Biochemist: The target is an HTH arsR-type domain-containing protein from Acetobacteraceae.

Target sequence: MSTLTPESARTLSEFLKVYTQPQRLLILDTLLRGERAVSDIESQTGVTQPTLSQQLATLRRAGVIVARRKSRAIFYALASDAETRRVRLLLGVANDASLPADAGSPYLCTASSPRRESGASFARVHPLL

Starting minibinder: HLSPREKRRIFRGLRKAADRIYRRALARIARLRRQPAGRSPAAVELLDYLEDVAEVAHYWNLQKISEAERAA

This is the structural model for those sequences.
């Protein structure tokens, strides 16, 4: 079906809301690089408590991430290859949209650096994740 | 400088306190589930969410305690 109905538009909107909060995008960007312990997610994203626990619980309950418990730690990963592809596509849209450097997310192009003005150069020729 | 025995005693106590806080949170959620207001579909969803939030916070605490122990 190439044309949205009011019902399917609402369903799509609810689906996208799971991913499109800024703090969730930061968390998901970190998880593209592999499984992370909860304190590593905190340090790499700057998302602190109580929000960190709220966002991870939301993403887990939505089926976007999975938890693995080991000893005194909990690790998070993207739930599947399909979720990994979706997250790459969503982050790639921001790069393809050529967001202004001062308004753009410094995290969209790499996981290790919060500052990016030319992040689109990594994604501009390969919008497919 | 803490001796290795003193460090183990202190950090074991911190983990026991973290466990107690988590068990209290779970017990409060369980009590709310038994109330009539806790049985609606919306309340069940909220209580399930709060349980997941508590678990993340608990493991975060345990990891912070372990990091502090390694630094001490």
């Amino acid at each position: 079906m190439s044309t949205l109905t009011p019902e399917s538009a609402r369903t799509l909107s609810e689906f996208l809301k799971v991913y499109t909060q800024p703090q969730r995008l930061l968390i998901l960007d970190t998880l593209l690089r592999g499984e992370r312990a909860v304190s590593d997610i905190e340090s790499q994203t700057g998302v602190t408590q109580p929000t960190l626990s709220q966002q991870l619980a939301t993403l887990r309950r939505a089926g976007v991430i999975v938890a693995r418990r080991k000893s005194r730690a909990i690790f998070y990963a993207l739930a599947s290859d399909a979720e990994t592809r979706r997250v790459r596509l969503l982050l790639g849209v921001a790069n393809d949209a050529s967001l202004p450097a001062d308004a753009g997310s410094p995290y969209l192009c790499t996981a290790s650096s919060p500052r990016r003005e030319s992040g689109a150069s990594f994604a501009r020729v390969h919008p497919l994740l | 400088h803490l001796s290795p025995r003193e460090k183990r005693r202190i950090f074991r106590g911190l983990r026991k306190a973290a466990d107690r806080i988590y068990r209290r949170a779970l017990a409060r959620i369980a009590r709310l589930r038994r109330q009539p207001a806790g049985r609606s579909p919306a309340a069940v969803e909220l209580l399930d969410y709060l349980e997941d939030v508590a678990e993340v916070a608990h493991y975060w605490n345990l990891q912070k305690i372990s990091e502090a122990e390694r630094a001490a």

Structural biologist: Nothing here is measured in a lab: the structures are computed, and each effect is called from how a predictive model rates the interface.

Biochemist: In the binder's second helix, Asp48 forms a salt bridge with target Arg61. What does D48V do?

Structural biologist: It gives a large predicted loss, so the starting design remains the reference. Valine only packs against Arg61, and binder Tyr49 loses touch with target Gln54. A greasy, β-branched side chain probably makes a poor neighbour for this arginine.

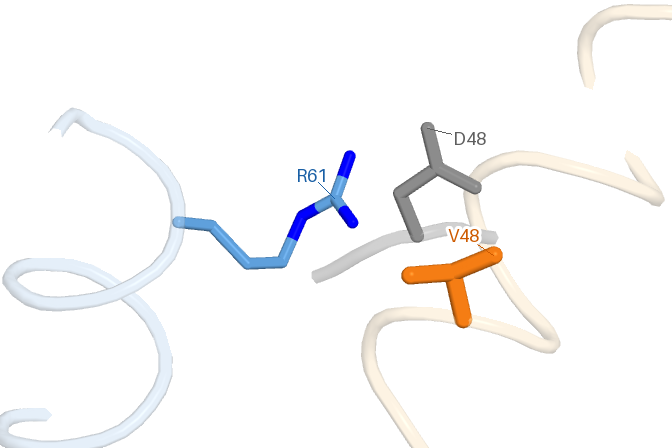
D48V beside target Arg61, with the old side chain gray, the new one orange and the target's residues blue. Only one of the repeated predictions is pictured each time, with dashes for its possible hydrogen bonds; some don't hold up in repeat predictions, and the text doesn't count them.

Biochemist: Val56, further along that helix, rests against target Ser53 and Leu56. What about V56T?

Structural biologist: Predicted binding is improved, and this mutant becomes the reference. Threonine still touches Ser53 but trades Leu56 for target Tyr76, with which it hydrogen-bonds. Binder Glu55 also gains contact with target Ile74. The likely advantage is a hydroxyl added without extra bulk.

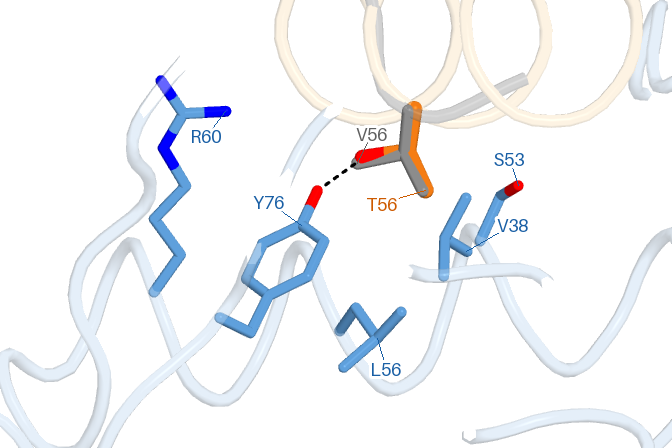
V56T, with the old binder laid onto the new pose, among target Val38, Ser53, Leu56, Arg60 and Tyr76.

Biochemist: Besides touching Ile74, Glu55 pairs with target Arg60 and Arg69, while binder Asn61 has no steady partner. How does E55D/N61Y fare?

Structural biologist: It scores below the reference. Aspartate keeps the salt bridges but no longer reaches Ile74, and Tyr61 finds no lasting contact. The shorter acid may be responsible, though the mutations aren't separated.

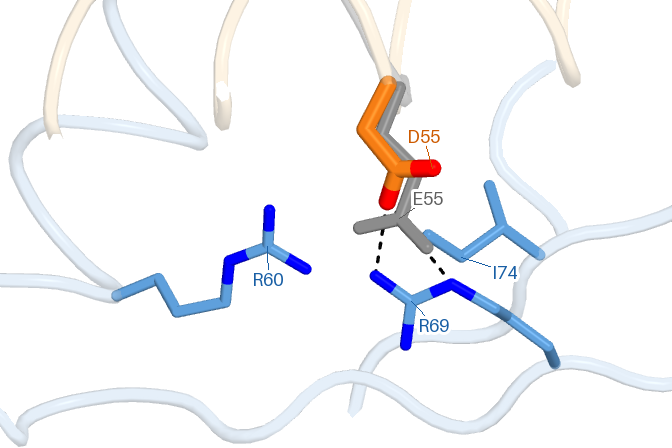
E55D with target Arg60, Arg69 and Ile74.

Biochemist: And E69A? That glutamate, near the binder's C-terminus, has no regular contact with the target.

Structural biologist: It is predicted to be neutral and isn't kept. Alanine is equally uninvolved, and a new contact between binder Gln63 and target Ala73 brings no evident benefit.

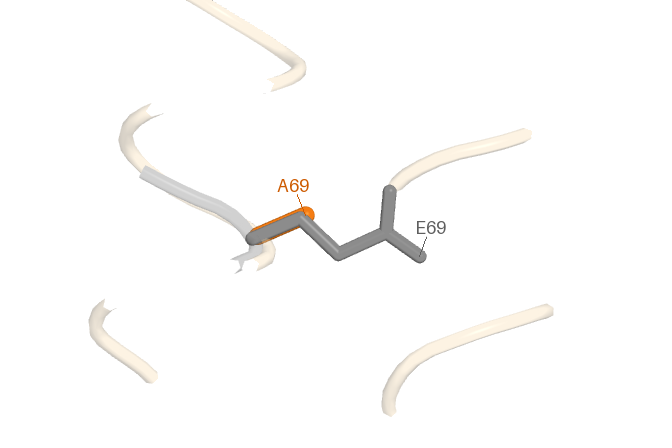
E69A, with no target residue close enough to draw.

Biochemist: Binder Asp52 lies against target Ala57 and Arg60 and forms salt bridges with Arg60 and Arg61. Suppose it changes along with Glu55, the partner of Arg60 and Arg69, in D52N/E55L.

Structural biologist: The predicted loss is large. The model can't place this binder reliably, so there are no new contacts to read. Removing both negative charges facing an arginine cluster is a plausible cause, but I can't divide the blame.

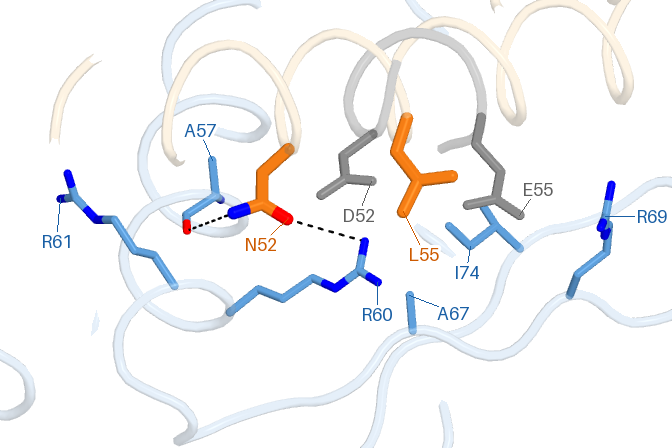
D52N/E55L with target Ala57, Arg60, Arg61, Ala67, Arg69 and Ile74.

Biochemist: E55D/Y59W shortens that same glutamate and replaces binder Tyr59, which lies across target Arg69, Arg72, Ala73 and Ile74. What happens?

Structural biologist: This mutant scores far below the reference, again without a trustworthy pose. E55D still allowed a defined complex when paired with N61Y, so I suspect the larger indole fits poorly here, alone or combined with the shorter acid.

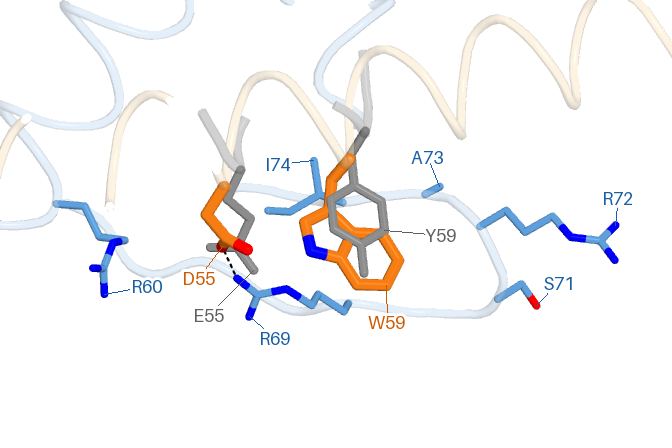
E55D/Y59W with target Arg60, Arg69, Ser71, Arg72, Ala73 and Ile74.

Biochemist: Binder Gln63 touches target Ser39 and hydrogen-bonds to it. What comes of Q63E?

Structural biologist: A predicted gain, which makes this the reference. Glutamate keeps those interactions, adds hydrogen bonds to the target backbone at Ser39 and Ile74, and packs against Ala73. A carboxylate accepts hydrogen bonds through both oxygens, which probably suits backbone NH groups better than an amide does.

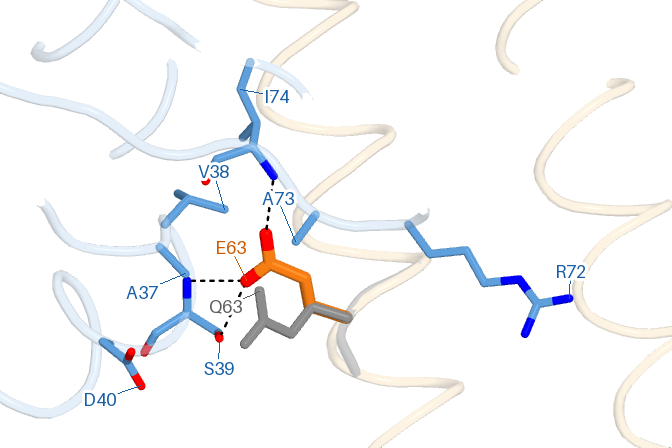
Q63E among target Ala37, Val38, Ser39, Asp40, Arg72, Ala73 and Ile74.

Biochemist: Binder Trp60 sits against target Val38, Glu42 and Gln49 and hydrogen-bonds to Glu42, which also forms a salt bridge with binder Lys64. How about W60H/K64Y?

Structural biologist: Predicted binding is sharply reduced. His60 touches the same residues plus Ser39 and hydrogen-bonds to Glu42 and Gln49, while Tyr64 offers Glu42 only a hydrogen bond. The binder shifts, and its Thr56 loses a contact with Val38. Extra hydrogen bonds apparently can't replace the broad ring, the positive charge, or both.

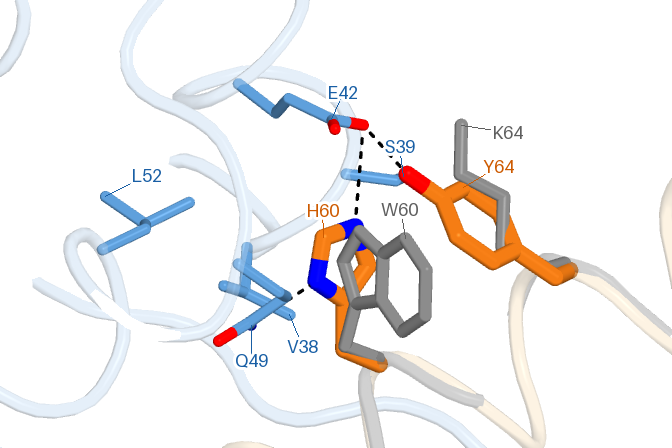
W60H/K64Y with target Val38, Ser39, Glu42, Gln49 and Leu52.

Biochemist: Y49S/E63Q changes the binder tyrosine resting on target Gln54 and Ala57, and the glutamate bonded to the backbone at Ser39 and Ile74. Where does it land?

Structural biologist: Far below the reference. Ser49 only grazes Ala57 and Arg61, Gln63 lacks the backbone bonds, and binder Asp52 loses its salt bridge with Arg60. Undoing Q63E presumably costs something, and removing the aromatic ring may add to it.

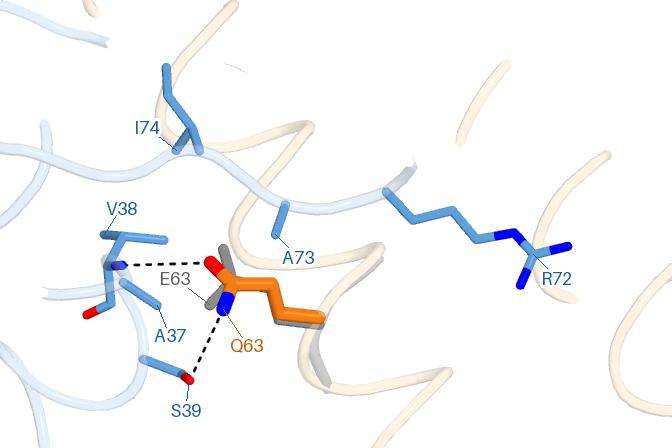
E63Q with target Ala37, Val38, Ser39, Arg72, Ala73 and Ile74.

Biochemist: Near the end of the second helix, Glu67 just brushes target Ser39. Does E67D matter?

Structural biologist: Predicted binding is unchanged, and the reference stays. Aspartate has no steady contact, while binder Trp60 picks up one with Ser39. Position 67 seems peripheral.

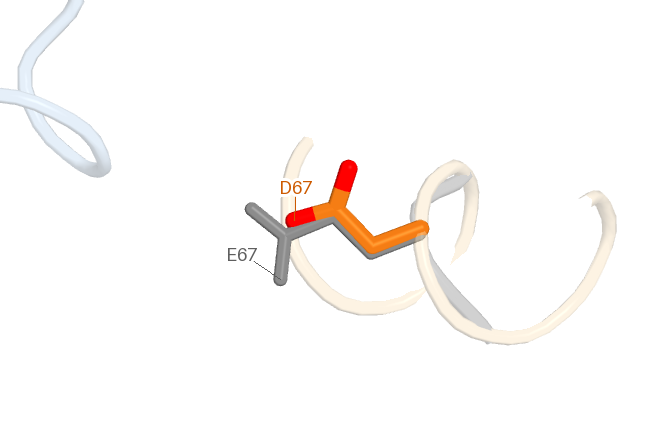
E67D, with the old binder laid onto the new pose and no target residue near enough to show.

Biochemist: Binder Thr56 now nestles against target Val38, Ser53 and Tyr76, hydrogen-bonding to the tyrosine. What does T56I do?

Structural biologist: It is predicted to be deleterious. Isoleucine touches more of the target, adding Leu56 and Ala57, but can't make the hydrogen bond, and binder Glu55 slips off Ile74. Since threonine scores above both valine and isoleucine, its hydroxyl probably matters more than added hydrophobic surface.

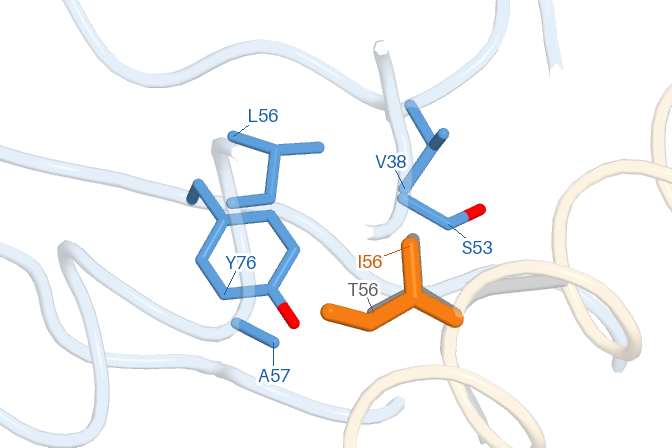
T56I among target Val38, Ser53, Leu56, Ala57 and Tyr76.

Biochemist: Arg15, in the binder's first helix, packs against target Arg72, putting like charges close together. Leu46, in the second, has no steady contact. What about R15Y/L46Y?

Structural biologist: The mutant scores above the reference and takes its place. The pose shifts, with Tyr15 lying against Arg72 and Tyr46 just skimming target His126. Relieving charge repulsion while keeping the packing is an attractive explanation, but neither mutation is tested alone.

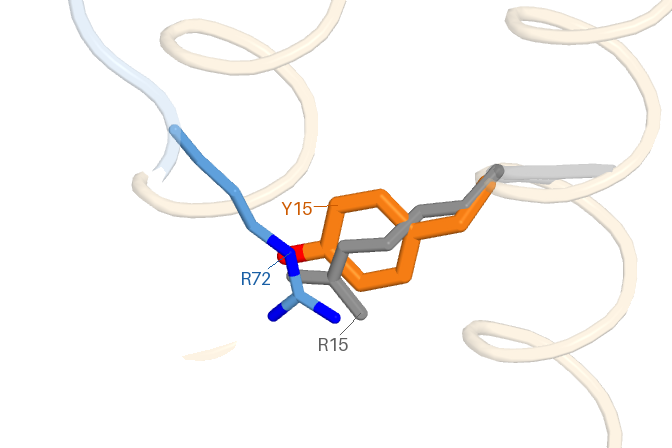
R15Y beside target Arg72, with the old binder laid onto the new pose.

Biochemist: Binder Val53 sits against target Ser53 and Gln54. How does V53W compare?

Structural biologist: It brings a large predicted loss. Tryptophan keeps those neighbours and reaches target Leu128, while binder Tyr49 exchanges target Arg61 for Thr58. The contacts don't clearly explain the drop, though so big a ring may disturb the fit between the helices.

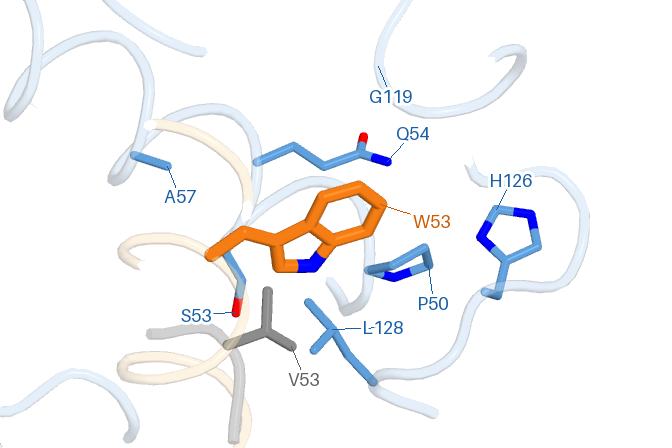
V53W with target Pro50, Ser53, Gln54, Ala57, Gly119, His126 and Leu128.

Biochemist: Ala27, in the first helix, has no lasting contact with the target. What is the effect of A27R?

Structural biologist: It is predicted to be neutral and is left behind. Even the long arginine finds no steady partner.

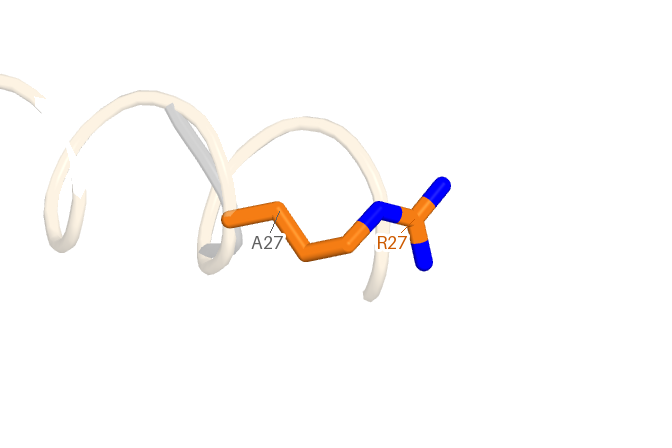
A27R, with no target residue within drawing range.

Biochemist: And S66T, where the second helix's serine only grazes target Arg72?

Structural biologist: It scores level with the reference, which stays. Threonine makes the same glancing contact, so the extra methyl seems to add little.

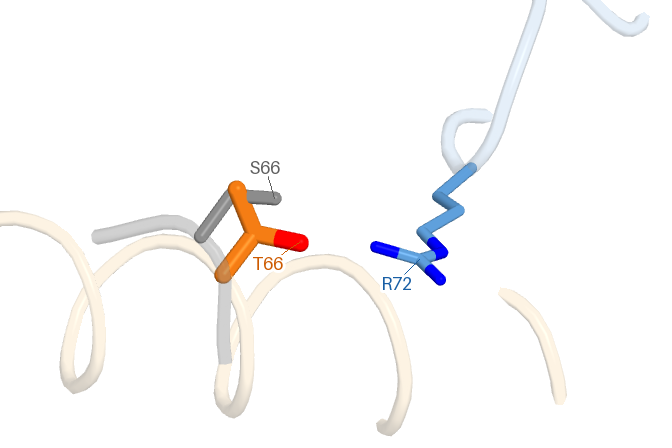
S66T beside target Arg72.

Biochemist: L32K puts a charge late in the first helix, where leucine has no regular target contact. What follows?

Structural biologist: Neither a predicted gain nor a loss, so it isn't adopted. The pose moves, but lysine also stays unengaged.

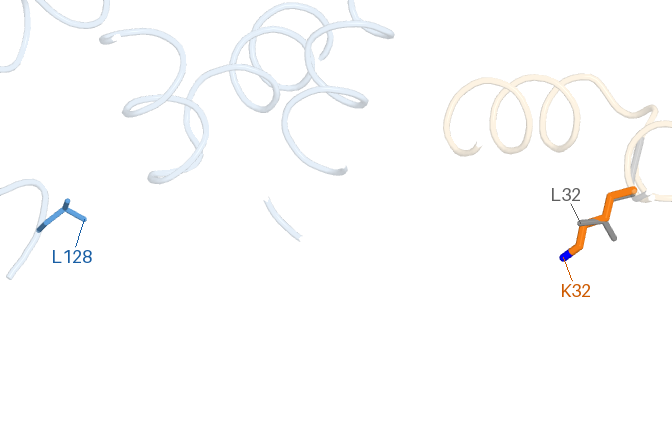
L32K with target Leu128.

Biochemist: R23A/D48N changes a first-helix arginine with no steady partner, and the aspartate that packs and pairs with target Arg61. How does it do?

Structural biologist: Predicted binding is unchanged, and the reference stands. Ala23 has no stable contact, and Asn48 packs against Arg61 without the salt bridge. That bridge looks dispensable here, perhaps because binder Glu45 and Asp52 also serve Arg61.

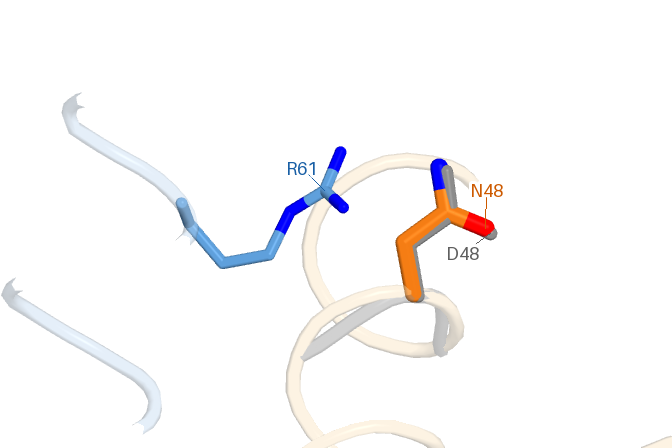
D48N from R23A/D48N, beside target Arg61.

Biochemist: Q35M/D48N changes the same Arg61 partner, along with a binder loop glutamine that makes no steady contact. What is the result?

Structural biologist: This too is predicted to be neutral and isn't kept. Met35 stays unengaged, and Asn48 again rests on Arg61. The earlier valine result may therefore reflect polarity or shape more than charge, although it came in a different background.

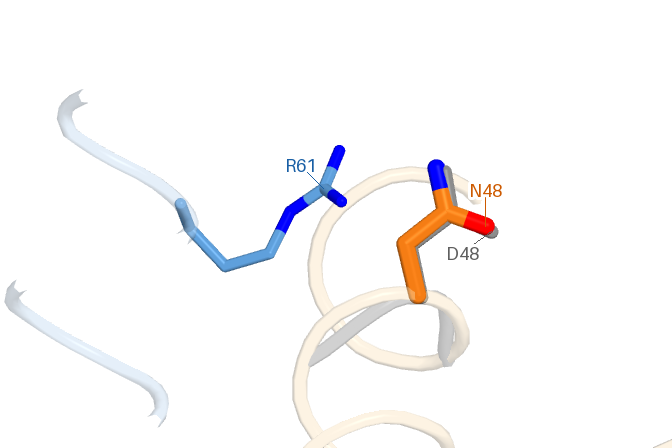
D48N from Q35M/D48N, beside target Arg61.

Biochemist: Which design comes out best overall?

Structural biologist: The one carrying R15Y/L46Y/V56T/Q63E. It scores far above the start, with a confidently predicted interface.

Final sequence: HLSPREKRRIFRGLYKAADRIYRRALARIARLRRQPAGRSPAAVEYLDYLEDVAETAHYWNLEKISEAERAA

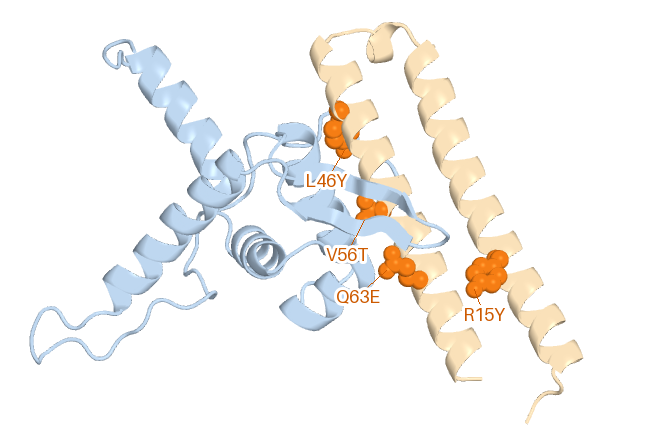
The whole final complex, with the target pale blue, the binder pale orange and side chains that differ from the start as orange spheres.

Biochemist: So what does this target want from a binder?

Structural biologist: The predictions favor an interface carried mainly by the second helix, with acids facing target Arg60, Arg61 and Arg69. Binder Asp52 and Glu55 are central there, with Glu45 alongside, while position 48 accepts aspartate or asparagine. They also favor precise hydrogen bonding: threonine at 56 for target Tyr76, and glutamate at 63 for the backbone at Ser39 and Ile74.

Around these, the best design keeps compact Val53 against target Ser53 and Gln54, Tyr49 over Gln54 and Ala57, Tyr59 along the stretch from Arg69 to Ile74, and Trp60 and Lys64 at Glu42. Tyr15 beside target Arg72 is favored together with Tyr46. The evidence for these aromatics and the lysine comes only from paired mutations.

The predictions argue against valine at 48, tryptophan at 53, purely hydrophobic side chains at 56, and removing the charges at 52 and 55 together. The changes tried at binder positions 23, 27, 32, 35, 66, 67 and 69 make little computed difference, and touching more of the target is no guarantee of a predicted gain.